# Editing an antibody Fv against a Lachnospiraceae DUF3990 protein

The site on this target, a DUF3990 domain-containing protein from Lachnospiraceae, posed a mixed chemical problem. A lysine-rich helix lay near a helix and loop bearing both hydrophobic and acidic side chains, so a binder had to accommodate charge and nonpolar surface together. All structures and binding effects described here were computed, and none was measured.

Target sequence: MSKFKIKNTIYHGTIADIDNIDLTAGRGYKDFGKGFYLAYDKAQSIGIINKNYKIALKRKYSNITKNLYAFDTSQNELEKCKVKVFNSADIEWLDFILMCRKSSDTPHDFDVVIGPTADDDTSLCLNMYSEGVYGSVGSEEAKQTLLRNLEVENLGTQVFIGTKKGLSILCNKRRVDI

Starting Fv: VH: QVQLQESGPGLVKPSETLSLTCTVSGGGASVAGKPWGWIRQPPGKGLEWIGSIDEDGRTYYNPSLKSRVTISVDTSKNQFSLKMNSMTAADTAVYYCARLLEDERGDSVEAVNWIFRYWGQGTLVTVSS VL: QSALTQPPSVSGAPGQRVAISCTGSSANKKPLNPVHWYQQLPRTAPKLLIYGNKFRPSGVPDRFSGSQSGTSASLVITGLQPEDEADYFCQSLDDNLKANVFGTGTKVTVL

Backbone model:
């Protein structure tokens, strides 16, 4: 049950300046729900920053900055949480993220979800799936096509935190160099 | 399945304004909140992007045509339109409307990398006296 | 003027492999933005064939594949079929022109 070990330091990349984590400020329609997302890999967080910065400039938003935060994790606090871990990106994972991406909120009661998440290529594939490009949405054929196109071996691991209890796993917030 | 149909005049006189409409239909399809675009193809030649309108109503025009082009959406009729001023013989082409998707990985702050997912049949517009 | 150059034509016998290049301007050293490919059968509208460099919509056979590296992209057709005889266009966003551009087009002929 508690054999999963969370990485000691995880990263949050943003174009906003954050003082306190506000779980209600997150957007819905995301892989694991509405909440706070951190990446295992510093490079993945930097990629997210750079993508969002370009989009914001393209849409002429002002007062944007590139900020990378590091957090240390508490294994002890994680073990007190209701946690979902996806060790691989299979059909169970796919059904979970498709469920979450249809919702403006969080359609589950996990404090923490850990697993593969979309990058730029996989986000496009998910959008193409929902637009019916792979066939009827919900069909086995369309899901299998999506899973193949996601190239799941290349997906980075993220930590989703959906509750205040889940936030207790984070400590030692600091801004780090990009 | 989303279907697109261009309509408008097949013949336009030089210096006049072309006005084309694309009607969106099929399965409860809506023009609202989605990106749409126009492309043209001179007979026997290649494709040229004219312009697009995104889900927020922002317009993006090919700089080579920008001063002459207006794209708009009419949600009450489930249509979107192309208006192109000052037509010349060089503007003779098949005109296509299209349903767009965005490839957000595009490396530009001023423009969107469009995917032209679904195309209308096309309509030939001839510019001739 | 197009910023994406394709060979005017390529040909192959049924069952063979053909490749179509799509090359950006040499003056622009930046990698191409994601490239999309369209098939245009005679007297028809273009049809999306490949998007995001390498992904296939439903209904596109897996003998069509795409790739991108640096300033160039490629569409490969394996197991060439008579129905593959068509015009093929690449398309991407050109940062210098600030426009979506289509390649010059390639006619595939099946011998």
């Amino acid at each position: 049950m508690s054999k999963f070990k969370i990485k000691n330091t995880i990263y949050h990349g943003t174009i906003a300046d954050i003082d306190n984590i506000d779980l209600t400020a997150g957007r819905g329609y995301k892989d694991f729900g509405k909440g706070f997302y951190l990446a295992y890999d510093k490079a993945q967080s930097i990629g997210i920053i750079n993508k969002n910065y370009k989009i914001a400039l393209k849409r002429k938003y002002s007062n944007i900055t590139k900020n990378l935060y590091a957090f240390d994790t508490s294994q002890n606090e994680l073990e007190k949480c209701k946690v979902k871990v996806f060790n691989s990106a299979d059909i169970e994972w796919l059904d979970f993220i498709l469920m979450c991406r249809k919702s403006s909120d969080t359609p589950h009661d996990f404090d923490v979800v850990i697993g593969p998440t979309a990058d730029d290529d996989t986000s496009l594939c998910l959008n193409m799936y929902s637009e019916g490009v792979y066939g009827s949405v919900g069909s086995e054929e369309a899901k299998q096509t999506l899973l193949r196109n996601l190239e799941v071996e290349n997906l980075g691991t993220q930590v989703f935190i959906g509750t205040k209890k889940g936030l207790s796993i984070l400590c030692n917030k600091r801004r780090v160099d990009i | 399945q989303v279907q697109l149909q261009e309509s408008g005049p097949g013949l336009v006189k030089p210096s006049e304004t072309l006005s084309l409409t694309c009607t969106v239909s099929g399965g409860g399809a809506s023009v609202a909140g989605k990106p749409w675009g126009w492309i043209r193809q001179p007979p026997g030649k290649g494709l040229e992007w004219i312009g697009s309108i995104d889900e927020d109503g922002r317009t993006y025009y090919n700089p080579s045509l920008k001063s002459r082009v207006t794209i708009s959406v009419d949600t009450s009729k489930n249509q979107f339109s192309l208006k192109m001023n000052s037509m010349t013989a060089a503007d003779t082409a098949v005109y296509y409307c299209a349903r767009l998707l965005e490839d957000e990985r595009g490396d530009s702050v001023e423009a969107v990398n469009w995917i032209f997912r679904y195309w209308g049949q096309g309509t030939l517009v001839t510019v001739s006296s | 003027q197009s910023a994406l150059t394709q060979p005017p034509s390529v040909s192959g016998a049924p069952g063979q492999r053909v490749a179509i290049s799509c090359t950006g301007s040499s003056a622009n050293k930046k990698p191409l933005n994601p490239v999309h490919w369209y098939q245009q059968l005679p007297r028809t509208a273009p049809k999306l064939l490949i998007y995001g460099n390498k992904f296939r919509p439903s209904g596109v056979p897996d003998r069509f594949s795409g790739s991108q590296s640096g300033t160039s992209a490629s569409l490969v057709i394996t197991g060439l079929q008579p129905e593959d005889e068509a015009d093929y266009f690449c398309q991407s966003l050109d940062d210098n022109l600030k426009a979506n551009v289509f390649g010059t087009g390639t006619k595939v002929t099946v011998l």

Residues were numbered sequentially along each chain, not by an antibody scheme. Each variant was made from, and compared with, the best design so far.

## Glutamine in place of heavy-chain Lys34

This CDR-H1 edit was predicted to be advantageous and was carried forward. Lysine had made no steady contact, and glutamine only grazed target Glu131. Elsewhere, light-chain contacts formed with target Asp121, Leu124 and Asn149 while some CDR-H3 packing was lost, so the benefit may have been indirect.

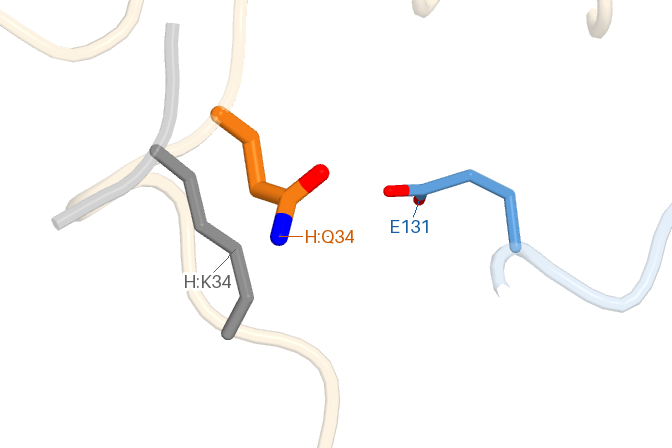
Glutamine (orange) in place of heavy-chain Lys34 (gray), with target Glu131 (blue). Each close-up shows one of several predicted models, with close polar atoms joined by dashes; the text counts only contacts that most of the models share.

## Asparagine in place of heavy-chain Arg58, isoleucine in place of heavy-chain Arg117, valine in place of light-chain Ser58

The combination was predicted to be highly advantageous and became the best design so far. In CDR-H3, Ile117 extended arginine's packing on target Val133 to Met128 and Glu131. In CDR-L2, Val58 gave up serine's hydrogen bond to target Glu141 but kept the backbone bond to Val133 and packed along Val133, Tyr134 and Gly135. In CDR-H2, Asn58, like arginine, merely brushed target Lys58, but it removed a positive charge near a basic surface. Better nonpolar coverage plausibly helped, although no edit was isolated.

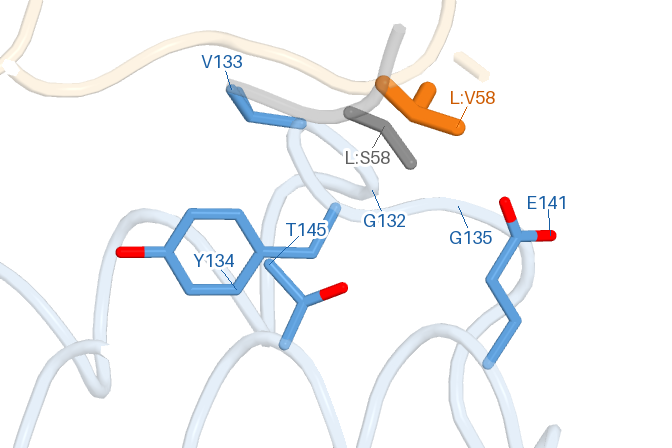
Valine in place of light-chain Ser58, with target Val133, Tyr134, Gly135 and Glu141.

## Leucine in place of light-chain Tyr51

This framework edit was predicted to be severely damaging and was dropped. Tyrosine had packed against target Leu124, Met128 and Tyr134 and hydrogen-bonded to the last. Leucine reached only Met128, suggesting that hydrophobicity could not substitute for reach and a polar tip.

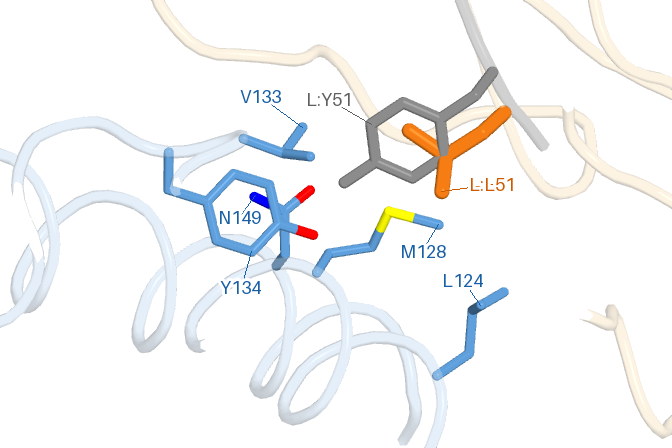
Leucine in place of light-chain Tyr51, with target Leu124, Met128 and Tyr134.

## Glutamate in place of heavy-chain Ile115, valine in place of heavy-chain Tyr118, serine in place of light-chain Val58

Together these edits were predicted to be damaging, and none was kept. Glu115 still lay against target Leu124 and Met128, but brought a charge to that nonpolar patch. Val118 lost tyrosine's hydrogen bonds to the backbone of target Glu131 and Val133, and Ser58 gave up packing on Val133 and Gly135. Any of these could have contributed.

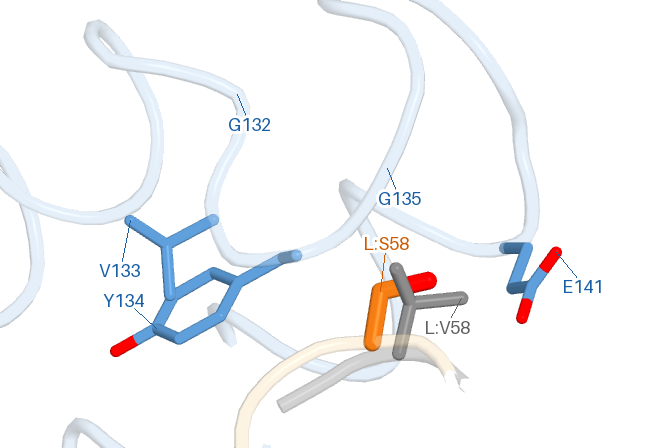
Serine in place of light-chain Val58, with target Val133, Tyr134 and Gly135.

## Isoleucine in place of heavy-chain Leu101, aspartate in place of heavy-chain Glu104, arginine in place of heavy-chain Ser108

These CDR-H3 edits were predicted to be tolerated, but offered no gain and were set aside. Ile101 kept leucine's packing on target Asn127, Met128 and Glu131 while losing Leu124. Asp104 preserved the salt bridge to target Lys51. Arg108 hydrogen-bonded through its backbone to target Lys54, which serine had only skimmed.

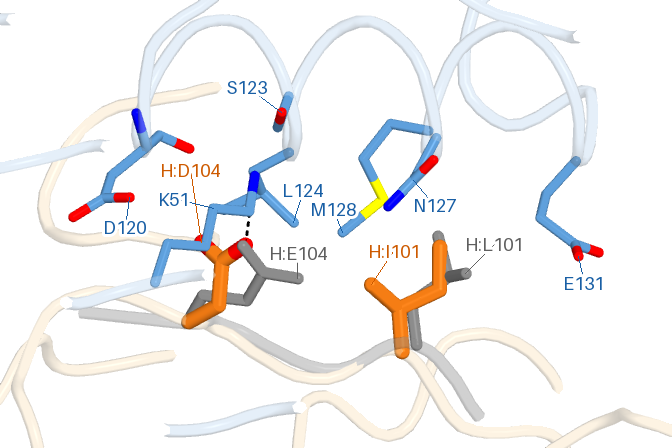
Isoleucine in place of heavy-chain Leu101 and aspartate in place of heavy-chain Glu104, with target Lys51, Leu124, Asn127, Met128 and Glu131.

## Methionine in place of heavy-chain Ile117

The edit was rejected, being predicted to be very damaging. Methionine still touched target Met128 and Glu131 but no longer Val133, and neighbouring heavy-chain Tyr118 lost its hydrogen bond to the Val133 backbone. The branched, less flexible isoleucine probably held this junction of helix and loop better.

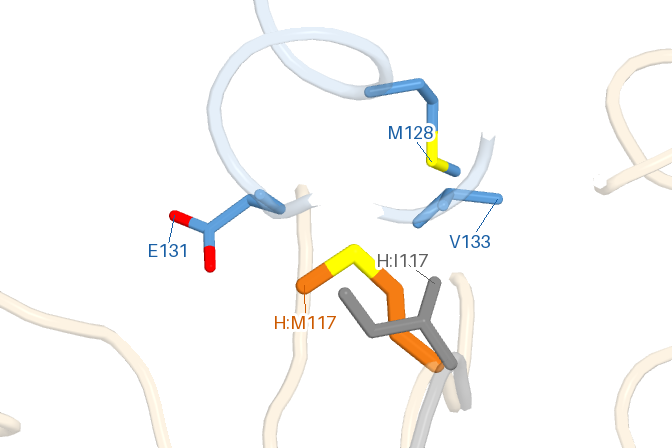
Methionine in place of heavy-chain Ile117, with target Met128, Glu131 and Val133.

## Glycine in place of heavy-chain Arg99, serine in place of heavy-chain Asp107, arginine in place of heavy-chain Tyr118

This variant was predicted to be tolerated and left the best design so far unchanged. Gly99 lost the salt bridge to target Glu131, but Arg118 supplied another and, like tyrosine, hydrogen-bonded to that residue's backbone. One arginine may thus have compensated for the other. Ser107 turned a marginal contact with target Lys54 into a hydrogen bond from its own backbone.

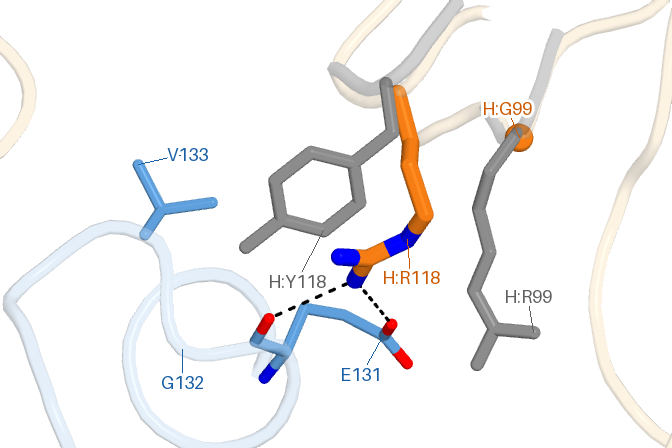
Arginine in place of heavy-chain Tyr118 and glycine in place of heavy-chain Arg99, with target Glu131, Gly132 and Val133.

## Phenylalanine in place of heavy-chain Asp103

An aromatic ring here was predicted to be tolerated, though it was not adopted. Both side chains packed on target Leu124. Elsewhere, CDR-H2 gained salt bridges to target Lys58 while heavy-chain Glu104 lost its own to Lys51, changes that may have cancelled.

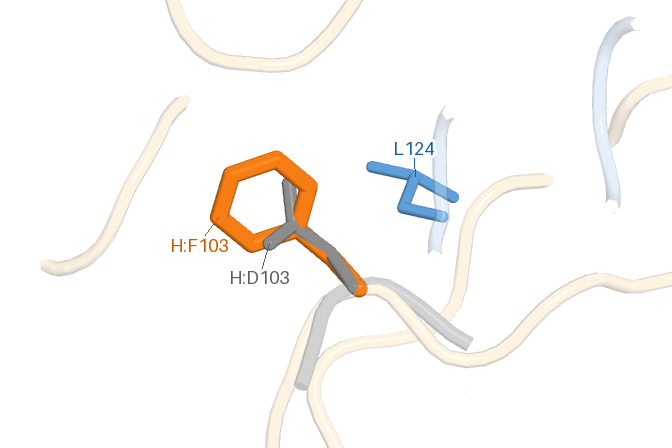
Phenylalanine in place of heavy-chain Asp103, with target Leu124.

## Asparagine in place of heavy-chain Glu104

Removing this charge was also predicted to be tolerated, and glutamate was retained. The salt bridge to target Lys51 gave way to glancing contacts with Lys54, Asp120 and Ser123. That ion pair therefore appeared dispensable, perhaps because water competed for both charges.

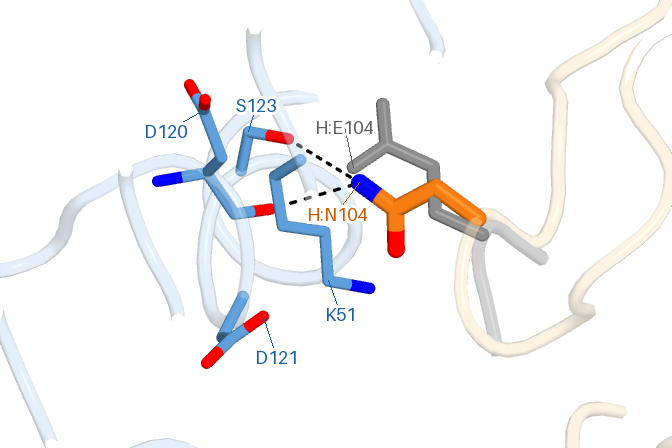
Asparagine in place of heavy-chain Glu104, with target Lys51, Asp120 and Ser123.

## Tryptophan in place of heavy-chain Leu101

The larger side chain was predicted to be damaging and was discarded. It packed on target Asn127, Met128 and Glu131, but both it and heavy-chain Asp103 lost touch with Leu124. Isoleucine had also lost Leu124 in a tolerated variant, so the indole's bulk was the likelier problem.

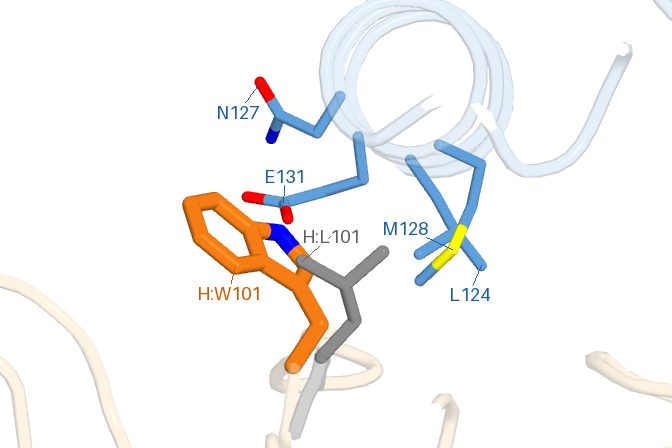
Tryptophan in place of heavy-chain Leu101, with target Leu124, Asn127, Met128 and Glu131.

## Phenylalanine in place of heavy-chain Tyr60, isoleucine in place of heavy-chain Tyr118, alanine in place of light-chain Pro57

Predicted to be heavily damaging, this set went no further. Neither residue at heavy-chain position 60 made steady contact. Ile118 lost tyrosine's hydrogen bonds to the target backbone, Ala57 lost proline's packing on target Val133, and heavy-chain Leu101 and Ile117 came away from Glu131. The hold on this stretch apparently loosened, but no single edit could be blamed.

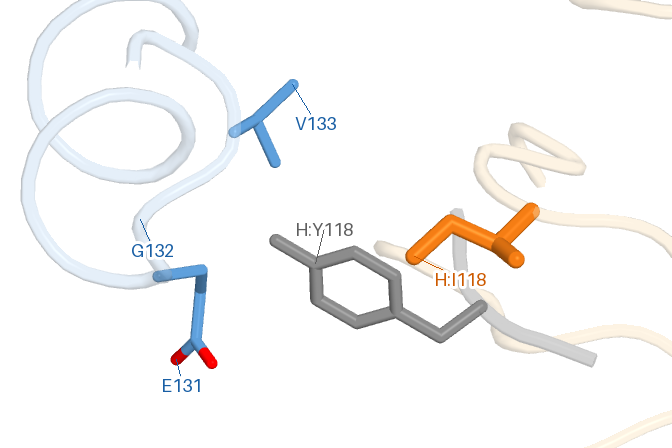
Isoleucine in place of heavy-chain Tyr118, with target Glu131, Gly132 and Val133.

## Methionine in place of heavy-chain Ile115

This substitution was predicted to be damaging, so isoleucine stayed. Both residues packed on target Leu124 and Met128, and only heavy-chain Asp103 lost a contact, with Leu124. The contacts did little to explain the outcome, though methionine's flexibility may have carried a cost.

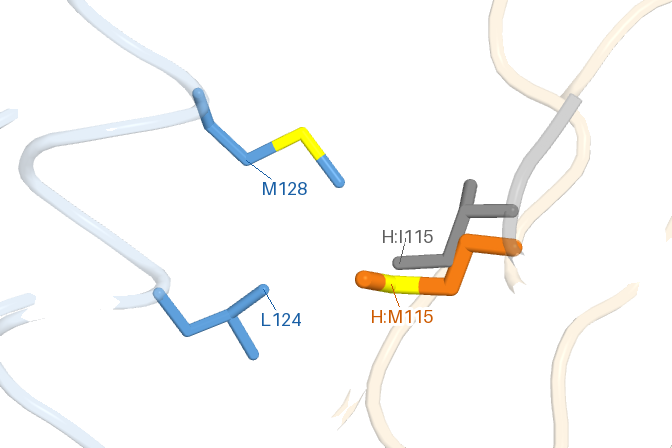
Methionine in place of heavy-chain Ile115, with target Leu124 and Met128.

## Glutamate in place of heavy-chain Asp56, asparagine in place of heavy-chain Leu101, glutamine in place of light-chain Tyr51

These polar replacements were predicted to be tolerated as a group, and were not carried forward. Glu56 lost aspartate's salt bridge to target Arg59. Asn101 packed only on target Met128 but hydrogen-bonded to Glu131. Gln51 likewise packed only on Met128, yet kept the hydrogen bond to target Tyr134. Leucine had lacked that bond, which suggested it mattered more than the ring, although the accompanying edits clouded the comparison.

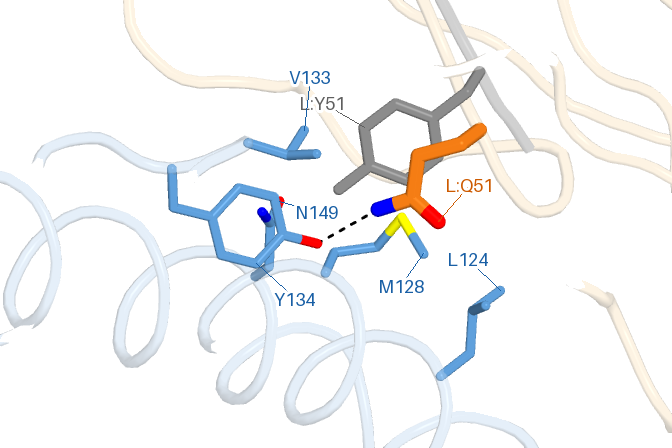
Glutamine in place of light-chain Tyr51, with target Leu124, Met128 and Tyr134.

## Tyrosine in place of heavy-chain Asp56

This CDR-H2 edit was predicted to be advantageous and was adopted. The salt bridge to target Arg59 was exchanged for packing on Lys58 and Arg59, whose long side chains can lie against an aromatic face. Heavy-chain Asn58 also gained a hydrogen bond to target Lys60, and heavy-chain Glu102 a salt bridge to Lys54, which may have added to the benefit.

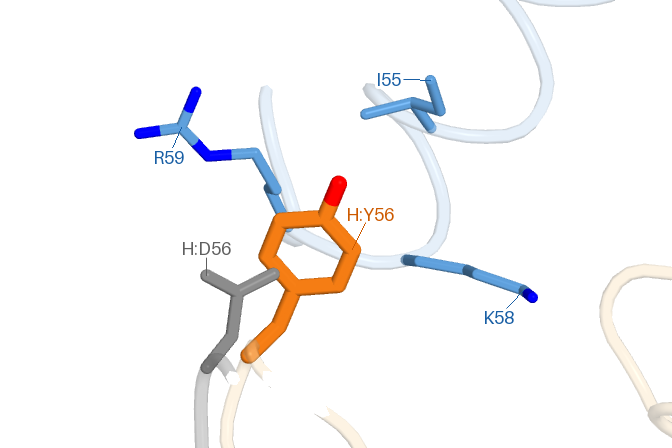
Tyrosine in place of heavy-chain Asp56, with target Ile55, Lys58 and Arg59.

## Phenylalanine in place of heavy-chain Tyr60, glutamate in place of heavy-chain Arg99, phenylalanine in place of heavy-chain Asp103

The variant was predicted to be strongly damaging and was abandoned. Glu99 replaced the salt bridge to target Glu131 with a close approach of like charges. Phe60 lost a faint contact with target Lys58, Phe103 packed more closely on Leu124, and the binder's polar contacts with target Lys51, Lys54 and Lys60 disappeared. Repulsion was a plausible cause, but Phe60 had now appeared in both this and an earlier strongly damaging variant and could not be excluded.

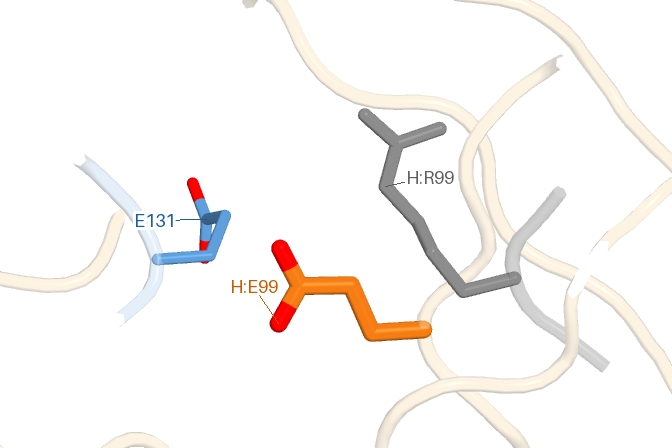
Glutamate in place of heavy-chain Arg99, with target Glu131.

## Threonine in place of heavy-chain Asp107

Threonine was predicted to be tolerated but was not retained. Aspartate had only grazed target Lys54, and threonine made similarly faint contact with Lys54 and Lys58, consistent with a peripheral position. Heavy-chain Glu102 lost its salt bridge to Lys54 without evident cost.

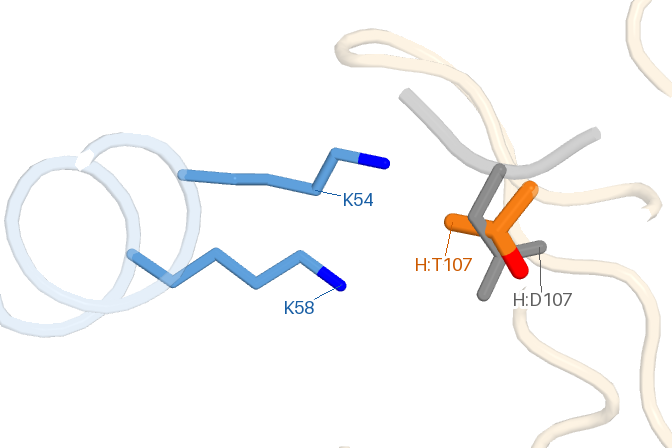
Threonine in place of heavy-chain Asp107, with target Lys54 and Lys58.

## The resulting design

The best design overall carried heavy-chain Gln34, Tyr56, Asn58 and Ile117 and light-chain Val58. It was predicted to be far better than the starting Fv, with a confidently modelled interface.

Final Fv: VH: QVQLQESGPGLVKPSETLSLTCTVSGGGASVAGQPWGWIRQPPGKGLEWIGSIDEYGNTYYNPSLKSRVTISVDTSKNQFSLKMNSMTAADTAVYYCARLLEDERGDSVEAVNWIFIYWGQGTLVTVSS VL: QSALTQPPSVSGAPGQRVAISCTGSSANKKPLNPVHWYQQLPRTAPKLLIYGNKFRPVGVPDRFSGSQSGTSASLVITGLQPEDEADYFCQSLDDNLKANVFGTGTKVTVL

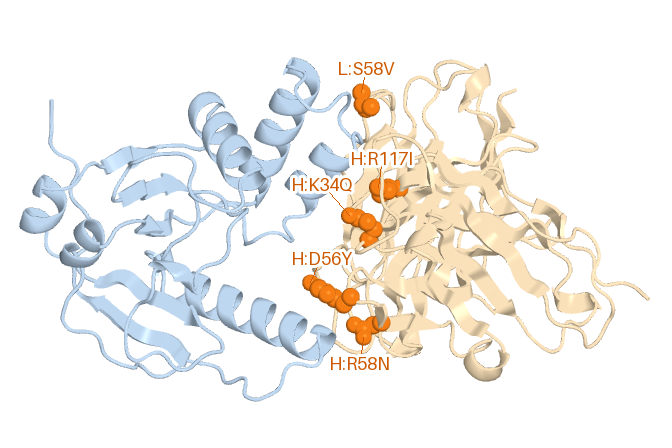
The final complex, with the target in pale blue, the binder in pale orange and side chains that differ from the start as orange spheres.

## What the predictions favored

The predictions favored branched nonpolar side chains over target Leu124, Met128, Val133 and Tyr134: isoleucine at heavy-chain 115 and 117 and, on evidence from combined edits only, valine at light-chain 58. Heavy-chain 101 suited a medium-sized residue such as leucine. Light-chain 51 appeared to need a hydrogen bond to target Tyr134, and heavy-chain 118 a long donor, such as tyrosine or arginine, able to reach the backbone of target Glu131. The better designs also kept an arginine near that glutamate.

On the target's basic helix, tyrosine at heavy-chain 56 was preferred to aspartate, while heavy-chain 103, 104 and 107 were permissive. The predictions disfavored methionine at heavy-chain 115 or 117, tryptophan at heavy-chain 101 and leucine at light-chain 51. Less certainly, they argued against short nonpolar residues at heavy-chain 118 and acidic ones at heavy-chain 99 or 115.